Designing a nanobody against a TubC N-terminal docking domain

How can a binder cover exposed hydrophobic side chains while satisfying the charged groups among them? That is the problem posed by this largely helical site on the TubC N-terminal docking domain-containing protein from a Bacillota bacterium.

Target sequence: MVQLNAEDIIRGLKRLKSLAKQDILISSRAPDPELWLKTATARKEKYEALITLVEEHGVQRAYQIALDDYASLVALVPPDSDGSLTYAKGEEQALEIFFKTLGLNGDTLQDARSNRVEVGGA

Starting nanobody: QVQLQESGGGLVQPGGSLRLSCAASGRTFSFSAMGWFRQAPGKGREFVASISSRGGSTDYTDSVKGRFTISRDNAKNTMYLQMNNLKPEDTATYYCARTDFSIILEERDLYKHWGQGTQVTVSS

Backbone model:
Amino acid sequence: MVQLNAEDIIRGLKRLKSLAKQDILISSRAPDPELWLKTATARKEKYEALITLVEEHGVQRAYQIALDDYASLVALVPPDSDGSLTYAKGEEQALEIFFKTLGLNGDTLQDARSNRVEVGGA
Amino acid sequence: QVQLQESGGGLVQPGGSLRLSCAASGRTFSFSAMGWFRQAPGKGREFVASISSRGGSTDYTDSVKGRFTISRDNAKNTMYLQMNNLKPEDTATYYCARTDFSIILEERDLYKHWGQGTQVTVSS
Repeated sequence: MVQLNAEDIIRGLKRLKSLAKQDILISSRAPDPELWLKTATARKEKYEALITLVEEHGVQRAYQIALDDYASLVALVPPDSDGSLTYAKGEEQALEIFFKTLGLNGDTLQDARSNRVEVGGA
Repeated sequence: QVQLQESGGGLVQPGGSLRLSCAASGRTFSFSAMGWFRQAPGKGREFVASISSRGGSTDYTDSVKGRFTISRDNAKNTMYLQMNNLKPEDTATYYCARTDFSIILEERDLYKHWGQGTQVTVSS
């Protein structure tokens, strides 16, 4: 994360957004089109939000908000009554991919998943 | 995309109460944090209250703590602001707003989706 400047991060996010848009376009051909469409749409929208966040608030603030957002999403407990969990899965995918491109290791991601990390601390 | 519509504003005497509602459309309401902002004549839009996507965390600007309560009903895609003990300085246009994240935020520019506003006027 601290190794990349904002321009490089935004460039990577724009590429990820383009890939998610491609997945939306081909979603009708997927084995589960609704799942594919919903998760790809969630990824695209999250990358858009992250681009704006980096542009307006810088990399460090963007990373912290993204980490807190991720911890909050993985704390959600199913069942999926209307596909809302499917959308959250797409958001989770986008954040995990974003963190991996920033160089976060699997232990940090697993800690956020496994423990109930309170927003803003402990 | 997301459409937000406020209701419940009006004219009320000092000490009175109002409840604002914000109806949201779109499939992502349940996973977005929401907020209320207000704008008095001649002033900028200021943060009033926010609520996390699941409703477990809330925050308020100091001048409304103890008087205003934010809540949400995700089954109805609706957010509320209960305003008690209203004062003349609470007179403003109130806007509901939505972030693209699930956590509470007070920074106005992190709210990318806005309603049209509802007028609250507190006068004797």

All structures and binding outcomes here are computer predictions, not measurements. Numbering runs sequentially along each chain, and residues belong to the nanobody unless marked as the target's. Each variant is made from the best design so far, called the baseline, and compared with it.

1. What do E107Q, D109S and L110M do in CDR3, where E107 forms a salt bridge with target R61, D109 hydrogen-bonds to target H57, and L110 rests against target H57 and I65? They are predicted to impair binding severely. No reliable pose emerges, though losing the charge pair may contribute.

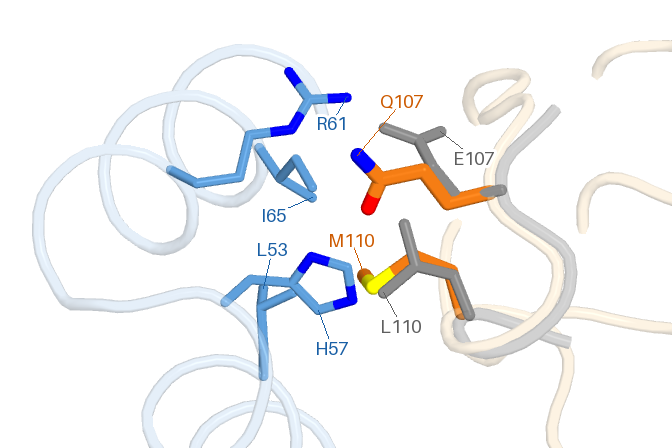
L110M and E107Q are overlaid on the earlier pose, with old side chains gray, new ones orange, and target L53, H57, R61 and I65 blue. Here and below, any dashes link polar atoms that lie close in one sampled model; some don't hold up in repeat predictions, and the text doesn't count them.

2. How do F31A in CDR1 and R54Y in CDR2 fare, given that F31 contacts target S84 and R54 contacts target L76? The modelled interaction gets stronger, and this becomes the baseline. A31 meets target Y87, while Y54 keeps the contact with target L76 and hydrogen-bonds to the backbone of target S84. R27 also gains contact with target E45 and a salt bridge to target E48. Tyrosine plausibly suits a leucine neighbour better than arginine does, but either replacement could be responsible.

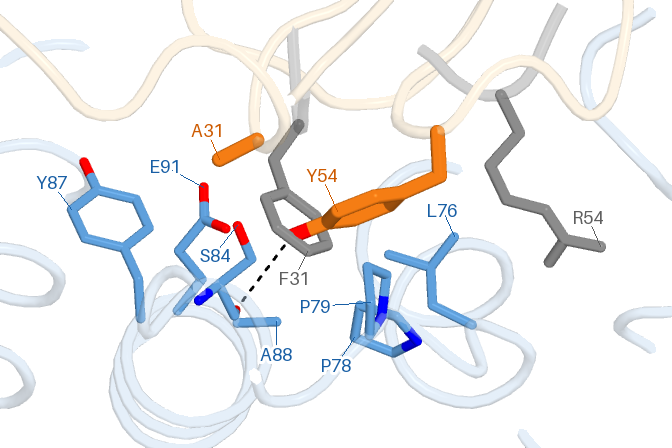
R54Y and F31A are shown with target L76, S84 and Y87.

3. With D109 now grazing target E56 and H57, and L110 against target H57 and I65, what follows from D109E and L110V? The variant underperforms badly in silico and has no dependable pose. Valine may be too short to fill leucine's place, or the longer acid may be repelled by target E56.

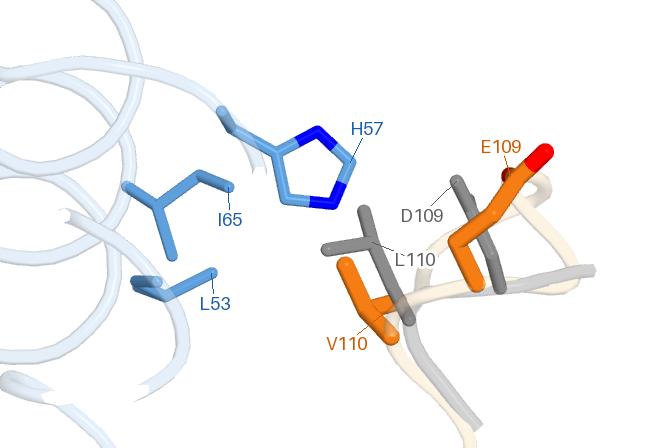
L110V and D109E are shown with target L53, H57 and I65.

4. What about Y54G, E107K and K112S, when Y54 contacts target L76 and S84, and E107 and K112 form salt bridges with target R61 and E56, respectively? The combination is predicted to be highly damaging. The nanobody cannot be placed confidently, perhaps because both charge pairs and the tyrosine ring vanish together.

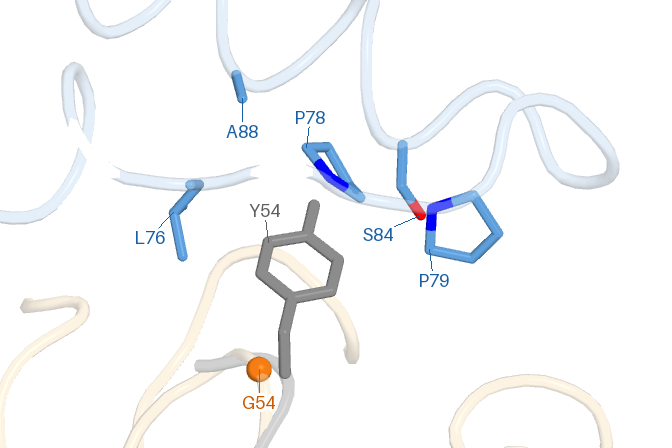
Y54G is overlaid on the earlier pose beside target L76 and S84.

5. In CDR1, where S30 brushes target S84 and A31 lies against target Y87, what comes of S30G and A31I? They are predicted to be beneficial, and both join the baseline. G30 only skims target Y87, and I31 has no consistent partner. R27 loses target E45 and E48, and T28 loses target Y87, so the contacts do not explain the gain.

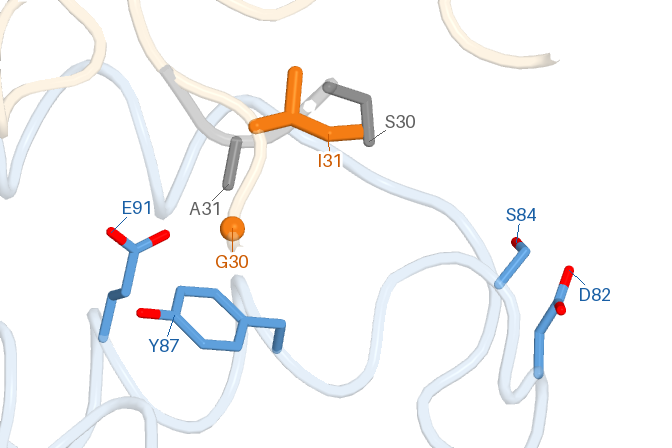
A31I and S30G are shown with target S84, Y87 and E91.

6. How does the design respond to S57N and K112R, given that S57 in CDR2 has no steady partner and K112 pairs with target E56? The change is predicted to be roughly neutral, and the baseline stays. N57 remains unengaged and R112 keeps the salt bridge, suggesting that either positive side chain serves.

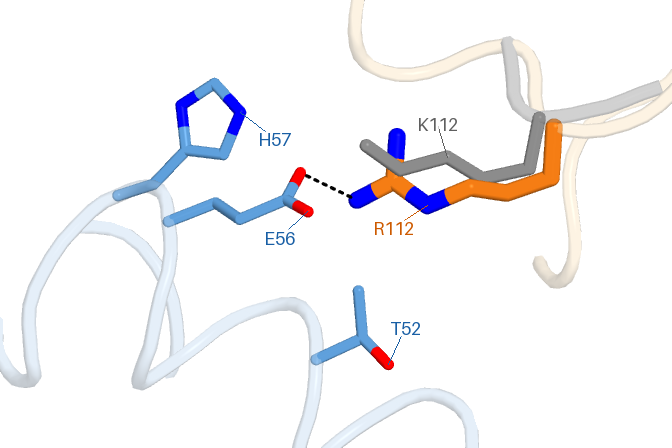
K112R is shown with target T52, E56 and H57.

7. What happens with G30E, I31T and L105Y, where G30 skims target Y87, I31 lacks a partner and L105 in CDR3 grazes target R61? The modelled interaction gets much weaker. E30 meets target S84, T31 brushes target S84, Y87 and E91, Y105 reaches target I65, and T28 regains target Y87. These added contacts leave the loss unexplained.

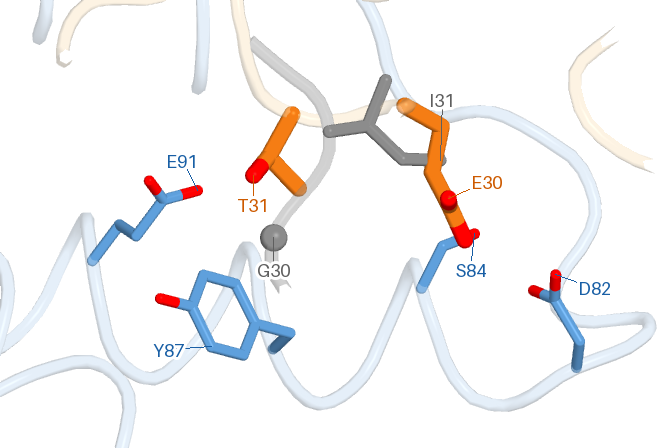
I31T and G30E are shown with target D82, S84, Y87 and E91.

8. What do F29M in CDR1 and F101W and S102N in CDR3 bring? Beforehand, F29 grazes target Y87, F101 sits among target A49, L53, I65 and D69, and S102 hydrogen-bonds to target D69 and S72 while touching target L73. The replacements are predicted to improve binding, and all enter the baseline. M29 lies against target L37, T41 and Y87, and W101 adds target K46 and L50 to the old ring's contacts. N102 keeps the hydrogen bonds to target D69 and trades target S72 for E91. Fuller packing and the new polar partner may both help, though no replacement is tested alone.

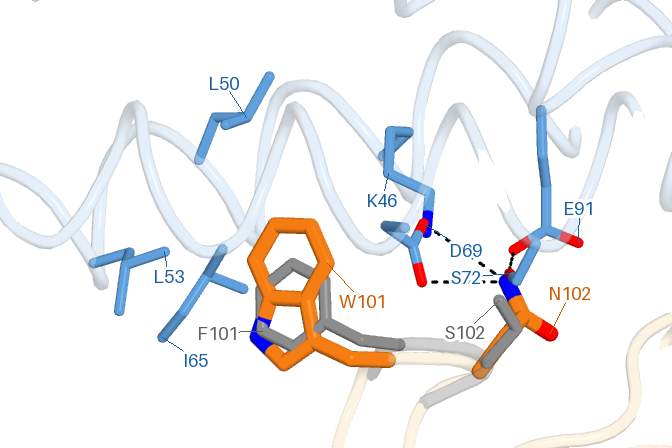
F101W and S102N are shown with target K46, L50, L53, I65, D69 and E91.

9. With N102 bonded to target D69 and E91, D109 brushing target H57, and L110 against target H57 and I65, how do N102D, D109N and L110P fare? They are predicted to be strongly deleterious, and no trustworthy pose results. Aspartate between two target acids probably meets repulsion, and proline may distort the loop.

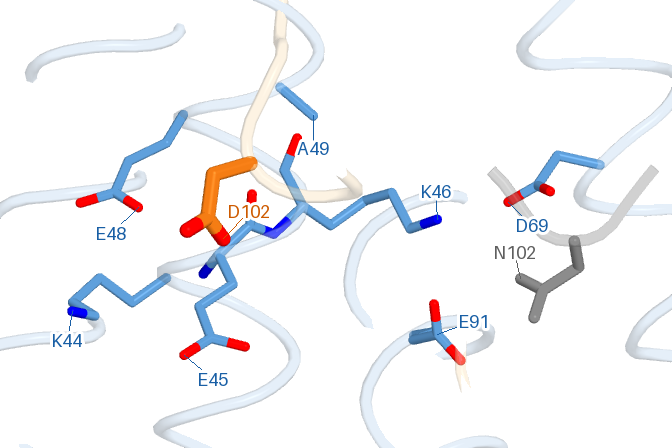
N102D is overlaid on the earlier pose with target K46, D69 and E91.

10. What follows from D100E, L110Y and K112D, where D100 in CDR3 contacts target A49, L110 contacts target H57 and I65, and K112 pairs with target E56? This variant greatly underperforms the baseline in silico. E100 keeps its contact, and Y110 adds target L53 and a hydrogen bond to target R61. However, the pose shifts and the salt bridges from positions 107 and 112 disappear, which probably outweighs the additions.

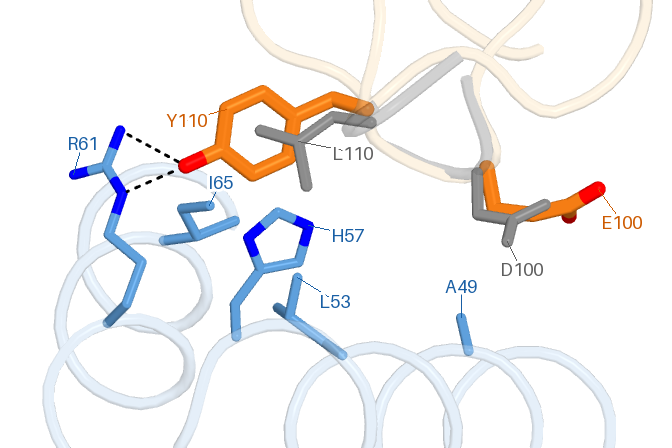
L110Y and D100E are shown with target A49, L53, H57, R61 and I65.

11. How about L105H and K112F, replacing a light touch on target R61 and the salt bridge to target E56? They are predicted to impair binding sharply. H105 has no stable partner, and F112 leans on target T52. D109 gains a backbone hydrogen bond to target H57, while M29 loses target L37. Nonpolar contact seems a poor substitute for the charge pair.

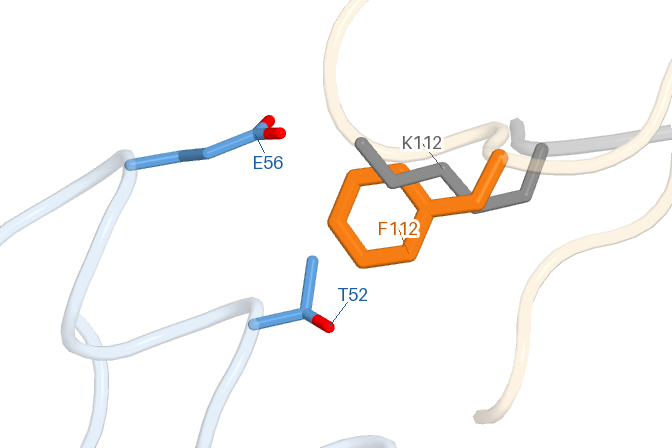
K112F is shown with target T52 and E56.

12. What do I103A and D109E do in CDR3, where I103 rests on target D68 and D109 skims target H57? The modelled interaction becomes far weaker. Both positions keep their partners, while N102 gains target L73 and L105 gains target I65. M29 loses target L37 and Y54 loses target L85, so the cost may lie partly in the other loops.

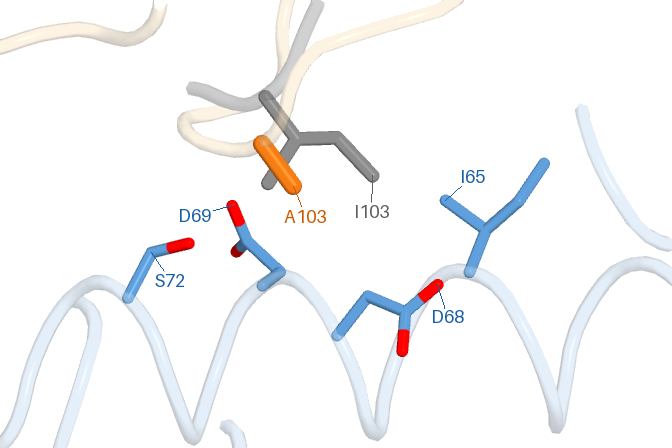
I103A is shown with target I65, D68, D69 and S72.

13. What results from G30A, N102K and L110I, when G30 brushes target Y87, N102 bonds to target D69 and E91, and L110 contacts target H57 and I65? The set is predicted to be very damaging. A30 settles against target Y87 and K102 forms a salt bridge with target E91, but I110 trades target I65 for L53. M29 loses target L37 and T41, Y54 loses target L85, and D109 nears the like-charged target E56. These costs plausibly exceed the new bridge's value.

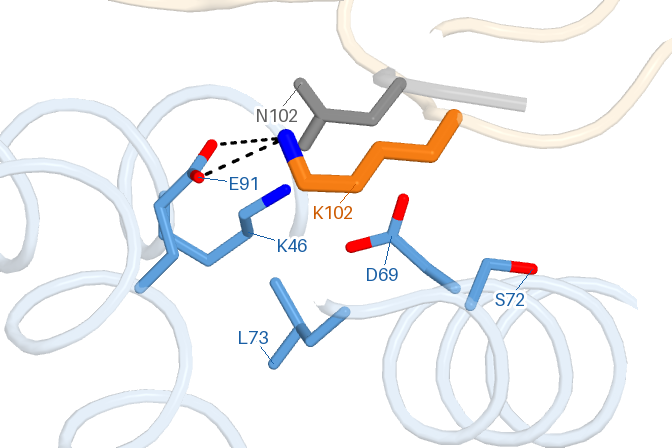
N102K is shown with target D69, S72, L73 and E91.

14. Given that M29 spans target L37, T41 and Y87 while L105 grazes target R61, what comes of M29I and L105N? In silico, the variant underperforms by a wide margin. N105 still grazes target R61, but I29 holds no lasting contact. Methionine's flexible, unbranched chain may reach a surface that isoleucine and the original phenylalanine fit poorly.

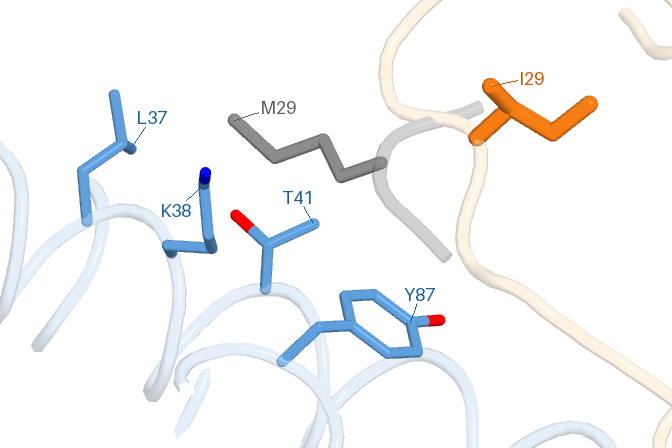
M29I is shown with target L37, K38, T41 and Y87.

15. How do D100E and N102Y fare, with D100 against target A49 and N102 bonded to target D69 and E91? They are predicted to be severely deleterious. E100 adds a backbone hydrogen bond to target K46. Y102 reaches target L73 and L76 and still bonds to target E91, but keeps only the backbone hydrogen bond to target D69. M29 loses target L37 and T41, Y54 loses target L85, and D109 approaches target E56. The bulkier side chains may unseat neighbouring loops.

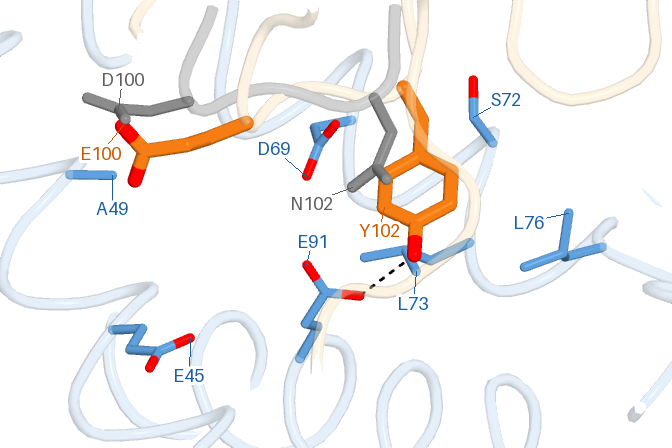
N102Y and D100E are shown with target A49, D69, L73, L76 and E91.

The best design overall is variant 8, which far outperforms the starting nanobody in silico. It carries F29M, S30G, F31I, R54Y, F101W and S102N.

Final sequence: QVQLQESGGGLVQPGGSLRLSCAASGRTMGISAMGWFRQAPGKGREFVASISSYGGSTDYTDSVKGRFTISRDNAKNTMYLQMNNLKPEDTATYYCARTDWNIILEERDLYKHWGQGTQVTVSS

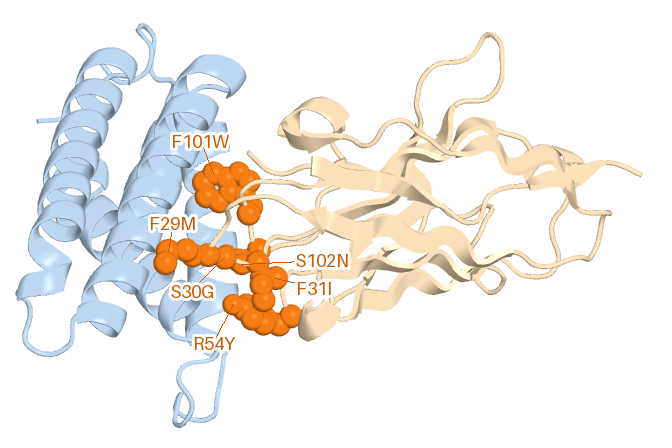
The final complex shows the target in pale blue and the nanobody in pale orange, with side chains that differ from the start as orange spheres.

What does this target want from a binder? Because replacements come in groups, individual preferences are inferences. The predictions favor a CDR3 with a large aromatic at 101 among target A49, L50, L53 and I65, and a compact, neutral hydrogen-bond donor at 102 facing target D69 and E91. Around these, they favor keeping D100, I103 and L110, an acid at 107 for target R61, and lysine or arginine at 112 for target E56. A flexible hydrophobic methionine at 29 and a tyrosine at 54, against target L76 and L85, complete the interface.

The predictions disfavor breaking either salt bridge or placing an acidic or bulky residue at 102, and every variant that replaces L110 fares much worse. Extra local contacts appear to be a poor trade when they cost the packing of M29 and Y54.